User: The target is a DNA-binding protein from Enterobacterales: MANYGLFVKGKMLGARQRPKVNGQGYYNEIGVGLEIPDGFGGTKSDQVIIRVSQSLVNAGLMNQANSFVGKLVQIPVYVRAWSMEGRDGVTYNLSNDAAITEIKG

The starting binder is a nanobody, numbered sequentially along its chain: QVQLQESGGGLVQPGGSLRLSCAASGSISSIDIVGWYRQVPGKERELVATILPSGSTGFADSARGRFTISRGNAKNTVYLQMNNLKPEDTAVYYCWSKPGEGFGAGTWGQGTQVTVSS

Modelled complex:
């Protein structure tokens, strides 16, 4: 497991399989809950969606993620930027050698 | 509310086979994301196998090549076929499931004991 790189740290929400808009197949996703500053001295809830490759699905990562629901985790990711029709964003992807690690605080 | 019941556990010799079943009951129409886990006393539950709504399957390294997972004709049953069993496969096996498109808590079954001993 990589000890360095880009990570998402937050509360594990679990894994889901979401049908693609075109009806051809599914997105495999892990959700991580965040608490981020709201600009007024408090926090707001947010979430990060992390895509899971088919090879990691075959390795059981989806159910591994579900076994950590509610726990504070650190998840290695890589980021791909996209831009389309005046919109832009990023997709977070679970690193190919990933393991989901529970962390304390 | 989903209730899950595992069955098919038992005592088997090394090299033998068992088929575990996980059946859902109550108000559910199907089991969506399904995982089989196992637990040895004093250790954490560990993933063994998963099957997703798409039909995609996944396995822990310890199970790959020896175990298979499939759905029954109705969407409320999942099977774990365990072949070439080894003493280290001895554990309580649990079925777990949740709806496929959302996040959130799933439901655990009661567990079924598998014992591999000569």
């Amino acid at each position: 497991m990589a000890n360095y790189g880009l990570f998402v740290k937050g509360k594990m929400l679990g894994a889901r399989q979401r049908p693609k808009v075109n009806g051809q197949g599914y997105y495999n996703e892990i959700g991580v809950g965040l608490e981020i500053p709201d600009g007024f001295g408090g926090t707001k809830s947010d979430q990060v969606i992390i895509r899971v490759s088919q090879s990691l699905v075959n390795a059981g990562l989806m159910n591994q993620a579900n076994s950590f629901v509610g726990k504070l985790v650190q998840i290695p990711v890589y980021v791909r930027a996209w831009s389309m029709e005046g919109r832009d964003g990023v997709t977070y992807n679970l690193s190919n050698d990933a393991a989901i690690t529970e962390i304390k605080g | 509310q989903v209730q899950l019941q595992e069955s098919g556990g038992g005592l088997v010799q090394p090299g033998g086979s068992l088929r575990l079943s996980c059946a859902a009951s109550g108000s559910i129409s199907s089991i969506d994301i399904v995982g089989w886990y196992r637990q040895v006393p004093g250790k954490e539950r560990e993933l063994v196998a998963t099957i997703l709504p798409s039909g995609s399957t996944g396995f822990a390294d310890s199970a790959r090549g020896r175990f298979t997972i499939s759905r029954g004709n109705a969407k409320n049953t999942v099977y774990l076929q365990m072949n070439n069993l080894k003493p280290e496969d001895t554990a309580v096996y649990y079925c777990w499931s949740k709806p496929g498109e959302g996040f959130g808590a799933g439901t655990w079954g009661q567990g079924t004991q598998v014992t591999v001993s000569s």

Advisor: All structures and binding outcomes here are computational predictions, not assay measurements.

User: The first trial is P53N/S54L in CDR2. Both original residues rest against target Tyr26 and Gln17, with Ser54 hydrogen-bonding to Gln17 through backbone and side chain. How is the favourability of binding affected?

Advisor: It is predicted to go down, and no reliable pose emerges. Losing the serine hydroxyl or the proline's rigidity could be responsible.

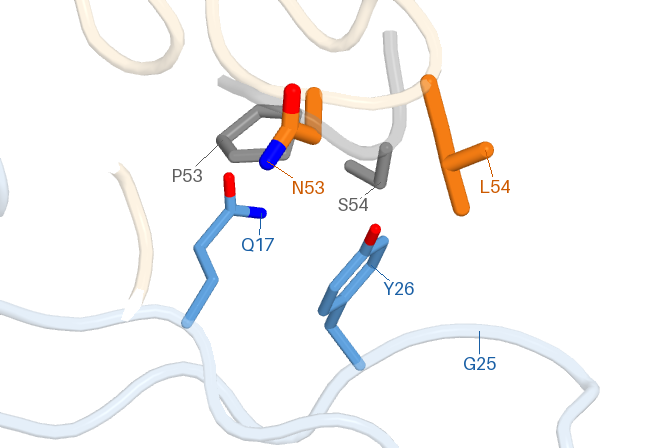
P53N/S54L beside target Gln17 and Tyr26, with old side chains gray, new ones orange and target residues blue. Only one of the repeated predictions is pictured each time, with dashes for its possible hydrogen bonds; the description keeps to bonds found in a majority of the models.

User: Next is S56P/G100R/G102P/F103H. Binder Ser56 and Gly100 hydrogen-bond to target Gln54 and Gln17 respectively, Gly102 grazes the surface, and Phe103 lies across target strand residues Leu13 to Arg16, Ile30, Gly31 and Ile49. If I introduce these swaps, does binding go down?

Advisor: Yes, predicted binding drops sharply, without a dependable pose. Histidine may be too polar for that largely nonpolar patch, and the prolines may distort their loops.

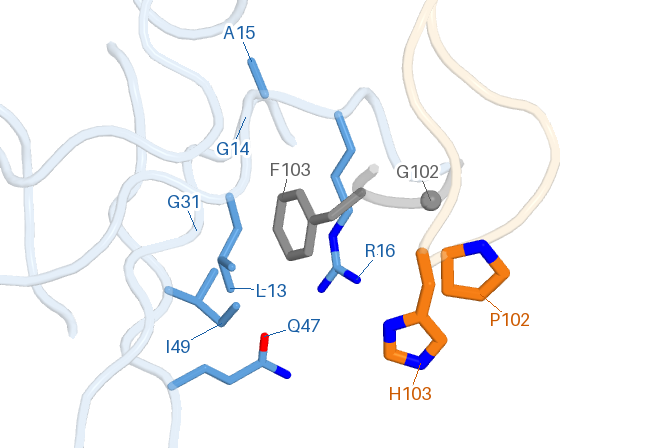
F103H/G102P laid onto the parent's pose, near target Leu13 to Arg16 and Ile49.

User: S54F/G104V replaces the serine bonded to target Gln17 and a CDR3 glycine whose backbone pairs with target Leu13. Does this variant bind more tightly than the parent sequence?

Advisor: No; computed binding is far weaker, and its placement is uncertain. Phenylalanine lacks serine's hydroxyl, while branched valine may strain the backbone pairing.

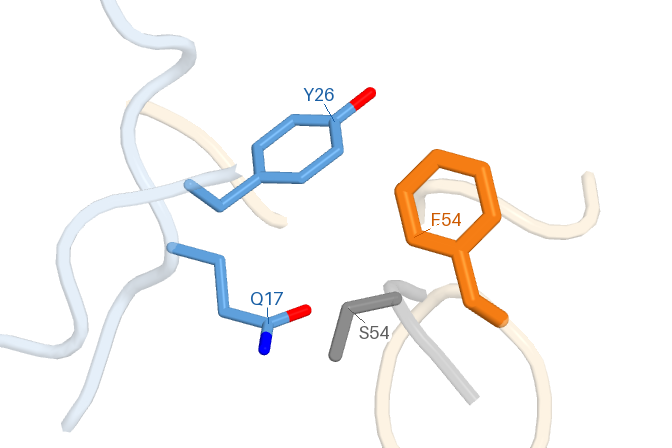
S54F with target Gln17 and Tyr26.

User: In CDR3, Lys98 hydrogen-bonds to the backbone of target Ala15, part of the patch under binder Phe103. Does K98E/F103V leave binding intact?

Advisor: No, it severely impairs predicted binding and leaves no trustworthy pose. Glutamate cannot replace lysine as a hydrogen-bond donor, and valine probably covers too little of the patch.

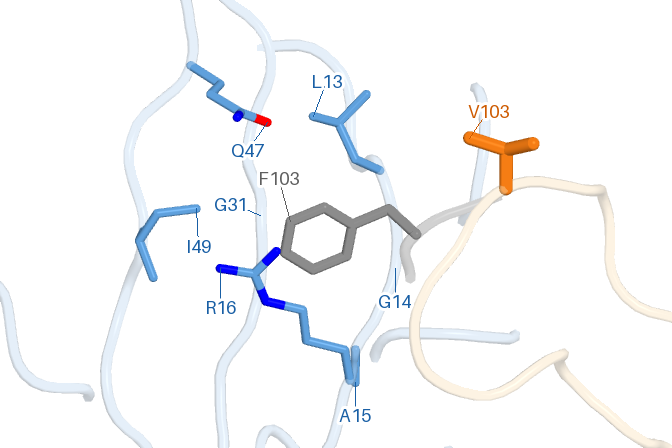
F103V laid onto the parent's pose, near target Leu13 to Arg16 and Ile49.

User: In CDR2, Ser56 bonds to target Gln54, and Gly58 skims target Val57 to Gly60. If S56T/G58A were made, would binding suffer?

Advisor: No, binding is predicted to improve, and this becomes the parent sequence. Thr56 trades the hydrogen bond for packing against target Val57, while Ala58 still only skims the surface. The added methyl groups may improve the fit or steady the loop.

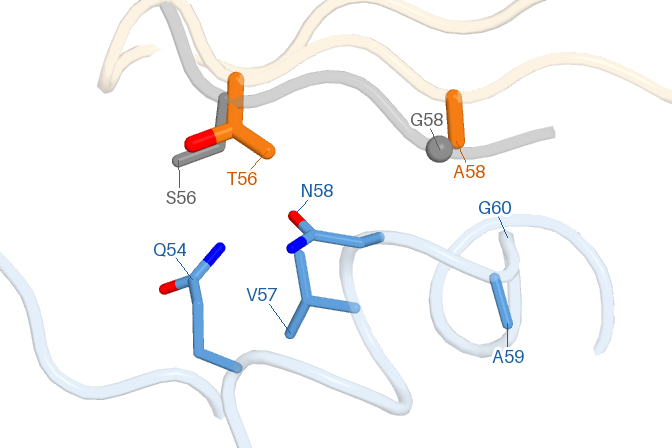
S56T/G58A with target Gln54, Val57 and Asn58.

User: The next trial is G35D/W96F/E101S/G102T. Binder Trp96 leans on target Asn66 and binder Glu101 on target Pro19; the glycines lightly touch target Asn63, Ala15 and Arg16. What happens to the favourability of binding?

Advisor: It goes down in the prediction. Phe96 and Ser101 keep only faint contacts, and Asp35 and Thr102 stay peripheral. Binder Phe103 gains contact with target Glu29, but the packing lost with the smaller side chains may outweigh that.

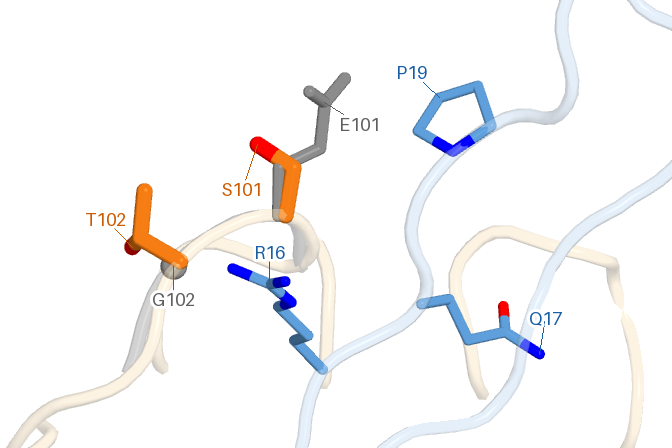
E101S/G102T with target Arg16, Gln17 and Pro19.

User: Ile33 in CDR1 sits against target Arg16, as does binder Phe103 on its strand patch. So if I introduce I33P/F103L, does binding go down?

Advisor: Yes, modelled binding falls steeply, with no clear pose. Proline may bend CDR1 and leucine offers less surface than a ring, but this trial cannot separate the two.

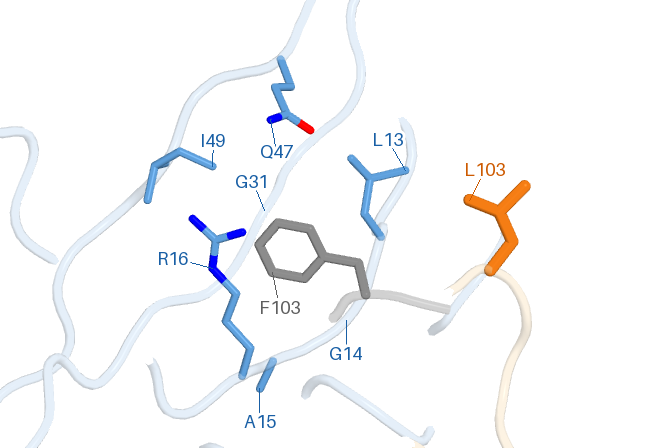
F103L laid onto the parent's pose, near target Leu13, Arg16 and Ile49.

User: I33M/G102L changes that same isoleucine and the CDR3 glycine grazing target Ala15 and Arg16. Does this variant bind more tightly than the parent sequence?

Advisor: Yes, it is predicted to bind more tightly, and both swaps carry forward. Met33 still rests on target Arg16 and Leu102 remains marginal, so the contacts do not explain the gain.

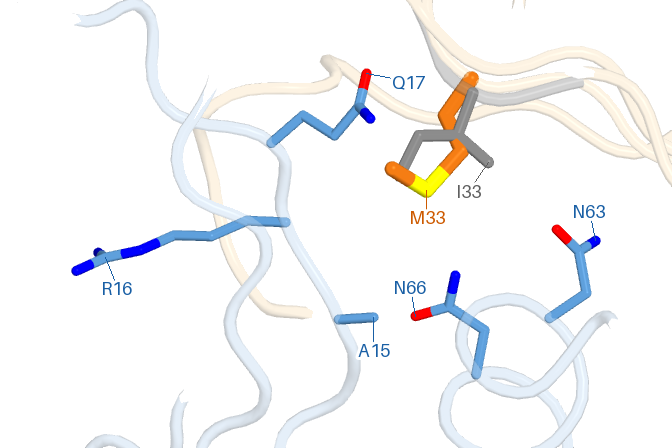
I33M with target Arg16, Asn63 and Asn66.

User: Binder Ser54 still bonds to target Gln17, while binder Glu101 now just brushes target Arg16, Gln17 and Pro19. Does S54F/E101H leave binding intact?

Advisor: No, computed binding is greatly impaired, and the pose is unresolved. Both variants carrying S54F fare badly, suggesting that the site needs a small polar residue, though neither isolates the swap.

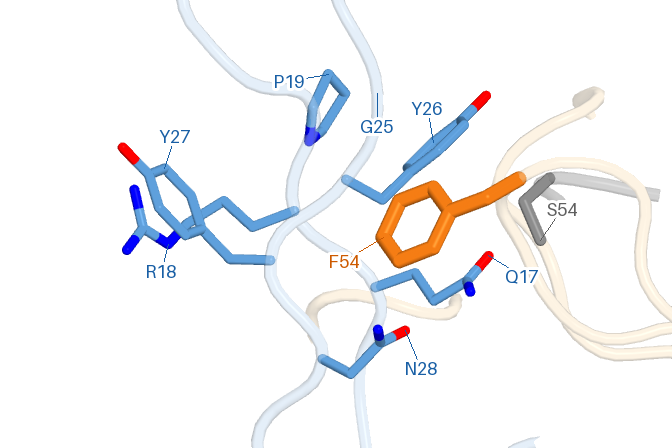
S54F laid onto the parent's pose, near target Gln17, Pro19 and Tyr26.

User: Binder Gly100 pairs backbone to backbone with target Gln17, and binder Leu102 skims target Ala15 and Arg16. If G100Y/L102F were made, would binding suffer?

Advisor: Yes, it is expected to suffer badly, with no credible pose. As with arginine earlier, a large side chain at position 100 may keep the backbones from meeting.

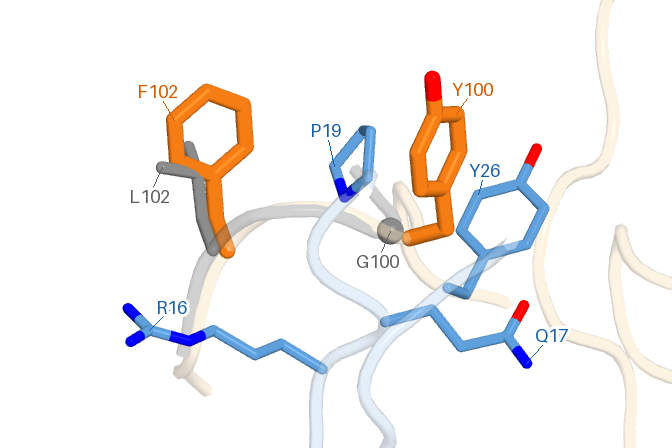
G100Y/L102F with target Arg16, Gln17, Pro19 and Tyr26.

User: V34G/F103V alters a CDR1 valine with no lasting target contact and the phenylalanine covering the target's strands. How is the favourability of binding affected?

Advisor: It goes down greatly in the prediction, and the binder cannot be placed reliably. Val103 again seems too small, although glycine at position 34 could also loosen the nanobody's fold.

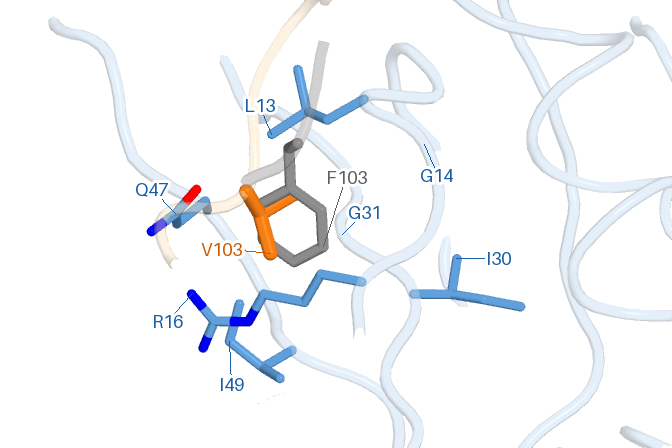
F103V with target Leu13, Ile30, Gly31 and Ile49.

User: Now consider I31G/L52F/T56S/E101D. Binder Leu52 nestles against target Gln17 and Met62. The binder's Ile31 makes no consistent contact, and its Thr56 and Glu101 now make only light ones. Does binding go down?

Advisor: No, predicted binding goes up, making this the parent sequence. Phe52 keeps both partners and adds target Val57, while Ser56 regains its bond to target Gln54. Gly31 stays clear and Asp101 remains peripheral. The larger ring and restored bond plausibly help, but neither is tested alone.

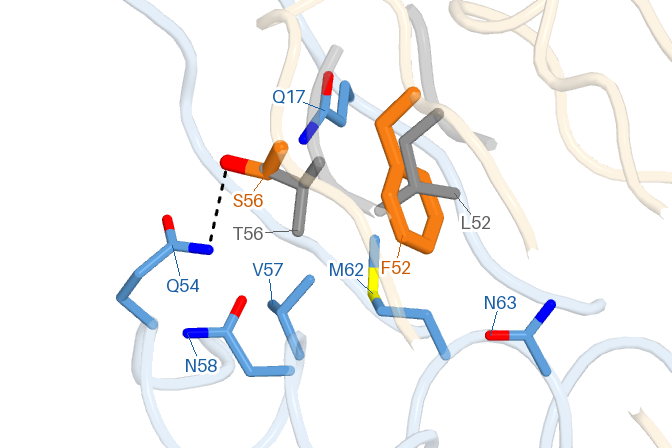
L52F/T56S with target Gln17, Gln54, Val57 and Met62.

User: P53A/L102V/F103E/A105Y replaces the proline against target Gln17 and Tyr26, the marginal leucine, the strand-covering phenylalanine and an alanine grazing target Val69. Is binding tighter than with the parent sequence?

Advisor: No; modelled binding is much weaker. The binder adopts a different pose in which none of the new residues holds a target contact. Putting a charge on the nonpolar patch is a likely contributor.

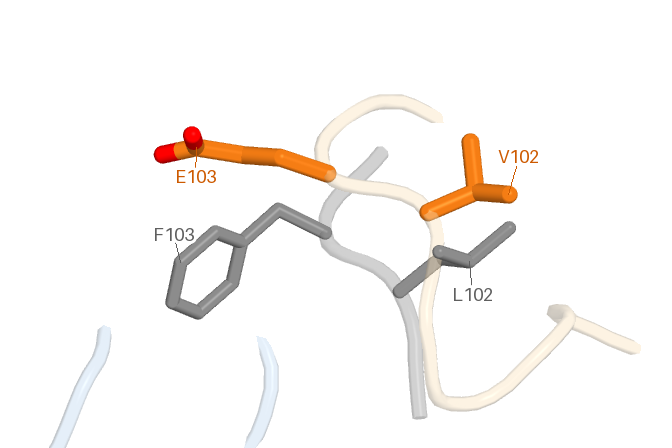
F103E/L102V, with the parent laid onto the variant's pose.

User: Binder Ser56 bonds to target Gln54, and binder Phe103 still spans its patch. Does S56N/F103L leave binding intact?

Advisor: No, it impairs predicted binding. Asn56 bonds to target Asn58 instead, and Leu103 keeps part of the patch but loses target Gly14, Ile30 and Ile49, suggesting that leucine cannot match the ring's reach. Elsewhere, binder Tyr37 gains a bond to the backbone of target Asn63, while binder Glu44 approaches target Glu102, a possible repulsion.

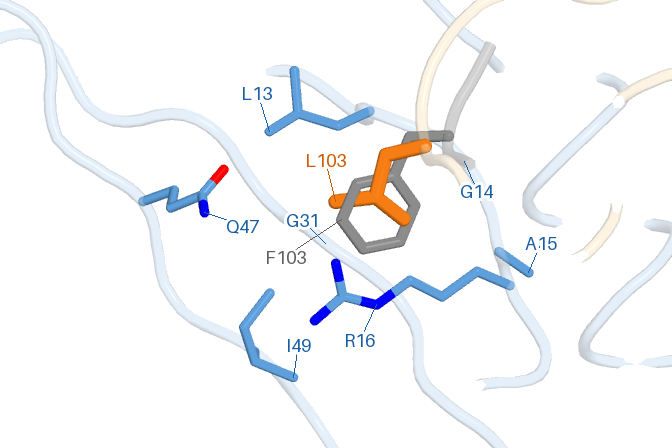
F103L with target Leu13 to Arg16, Gly31 and Ile49.

User: Binder Ala58 now sits against target Asn58, and binder Trp96 against target Asn66. If A58T/W96Q were made, would binding suffer?

Advisor: Yes, it is predicted to suffer. Both new residues make only glancing contacts, and binder Ser56 loses its bond to target Gln54. Threonine may nudge CDR2 aside, and glutamine lacks tryptophan's broad face.

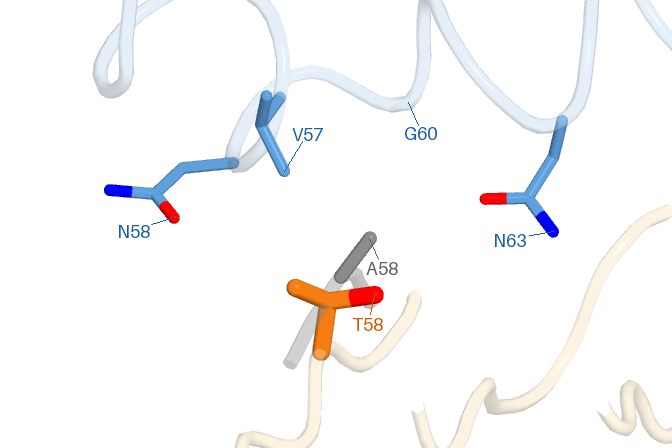
A58T with target Val57, Asn58, Gly60 and Asn63.

User: S54I/D101R replaces the serine bonded to target Gln17 and the aspartate brushing target Arg16, Gln17 and Pro19. How does the favourability of binding respond?

Advisor: It is computed to fall sharply. The pose changes, putting Ile54 against target Met1 and Ala99, with Arg101 grazing target Asp97. Losing the serine's bonds may be responsible, perhaps along with repulsion from target Arg16 in the original pose.

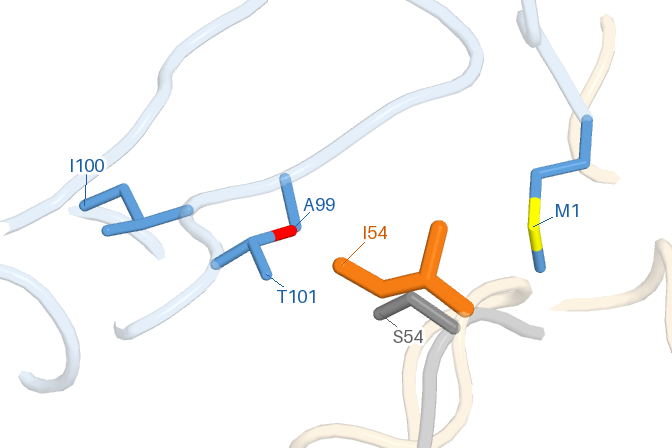
S54I with the parent laid onto the variant's pose, near target Met1 and Ala99.

User: Which design is best overall?

Advisor: The one carrying I31G/I33M/L52F/G58A/E101D/G102L is predicted to bind far better than the start, with moderate confidence in its interface: QVQLQESGGGLVQPGGSLRLSCAASGSISSGDMVGWYRQVPGKERELVATIFPSGSTAFADSARGRFTISRGNAKNTVYLQMNNLKPEDTAVYYCWSKPGDLFGAGTWGQGTQVTVSS

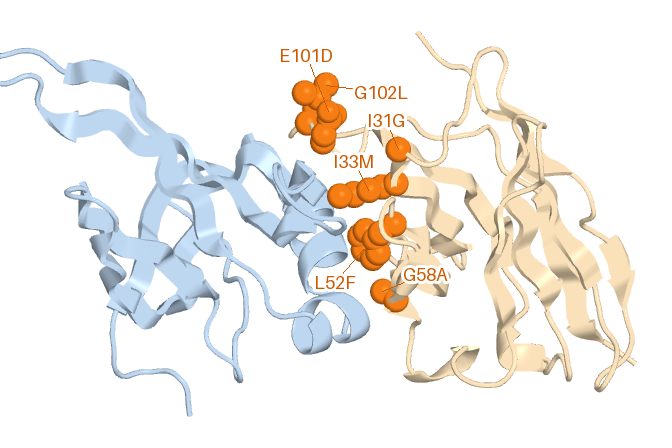
The final complex, with the target pale blue, the binder pale orange and side chains differing from the start as orange spheres.

User: What does this target want from a binder?

Advisor: The predictions favor a CDR3 lying along the target's strands. Binder Phe103 covers the nonpolar patch, Gly100 and Gly104 pair with the backbones of target Gln17 and Leu13, and binder Lys98 bonds to the backbone of target Ala15.

In CDR2 they favor aromatic Phe52 against target Val57 and Met62, Pro53 against target Tyr26, a compact Ala58, and serines at 54 and 56 bonding to target Gln17 and Gln54. Binder Met33 and Trp96 supply packing against target Arg16 and Asn66, while binder Tyr37, Leu47 and Thr50, never varied, surround target Asn63.

Binder positions 31, 101 and 102 accept some change. Because the swaps come in groups, individual preferences remain inferences, but the predictions argue against shrinking or charging Phe103, shrinking Trp96, reversing the charge of Lys98, putting a bulky hydrophobe at 54, or adding bulk to the two backbone-pairing glycines.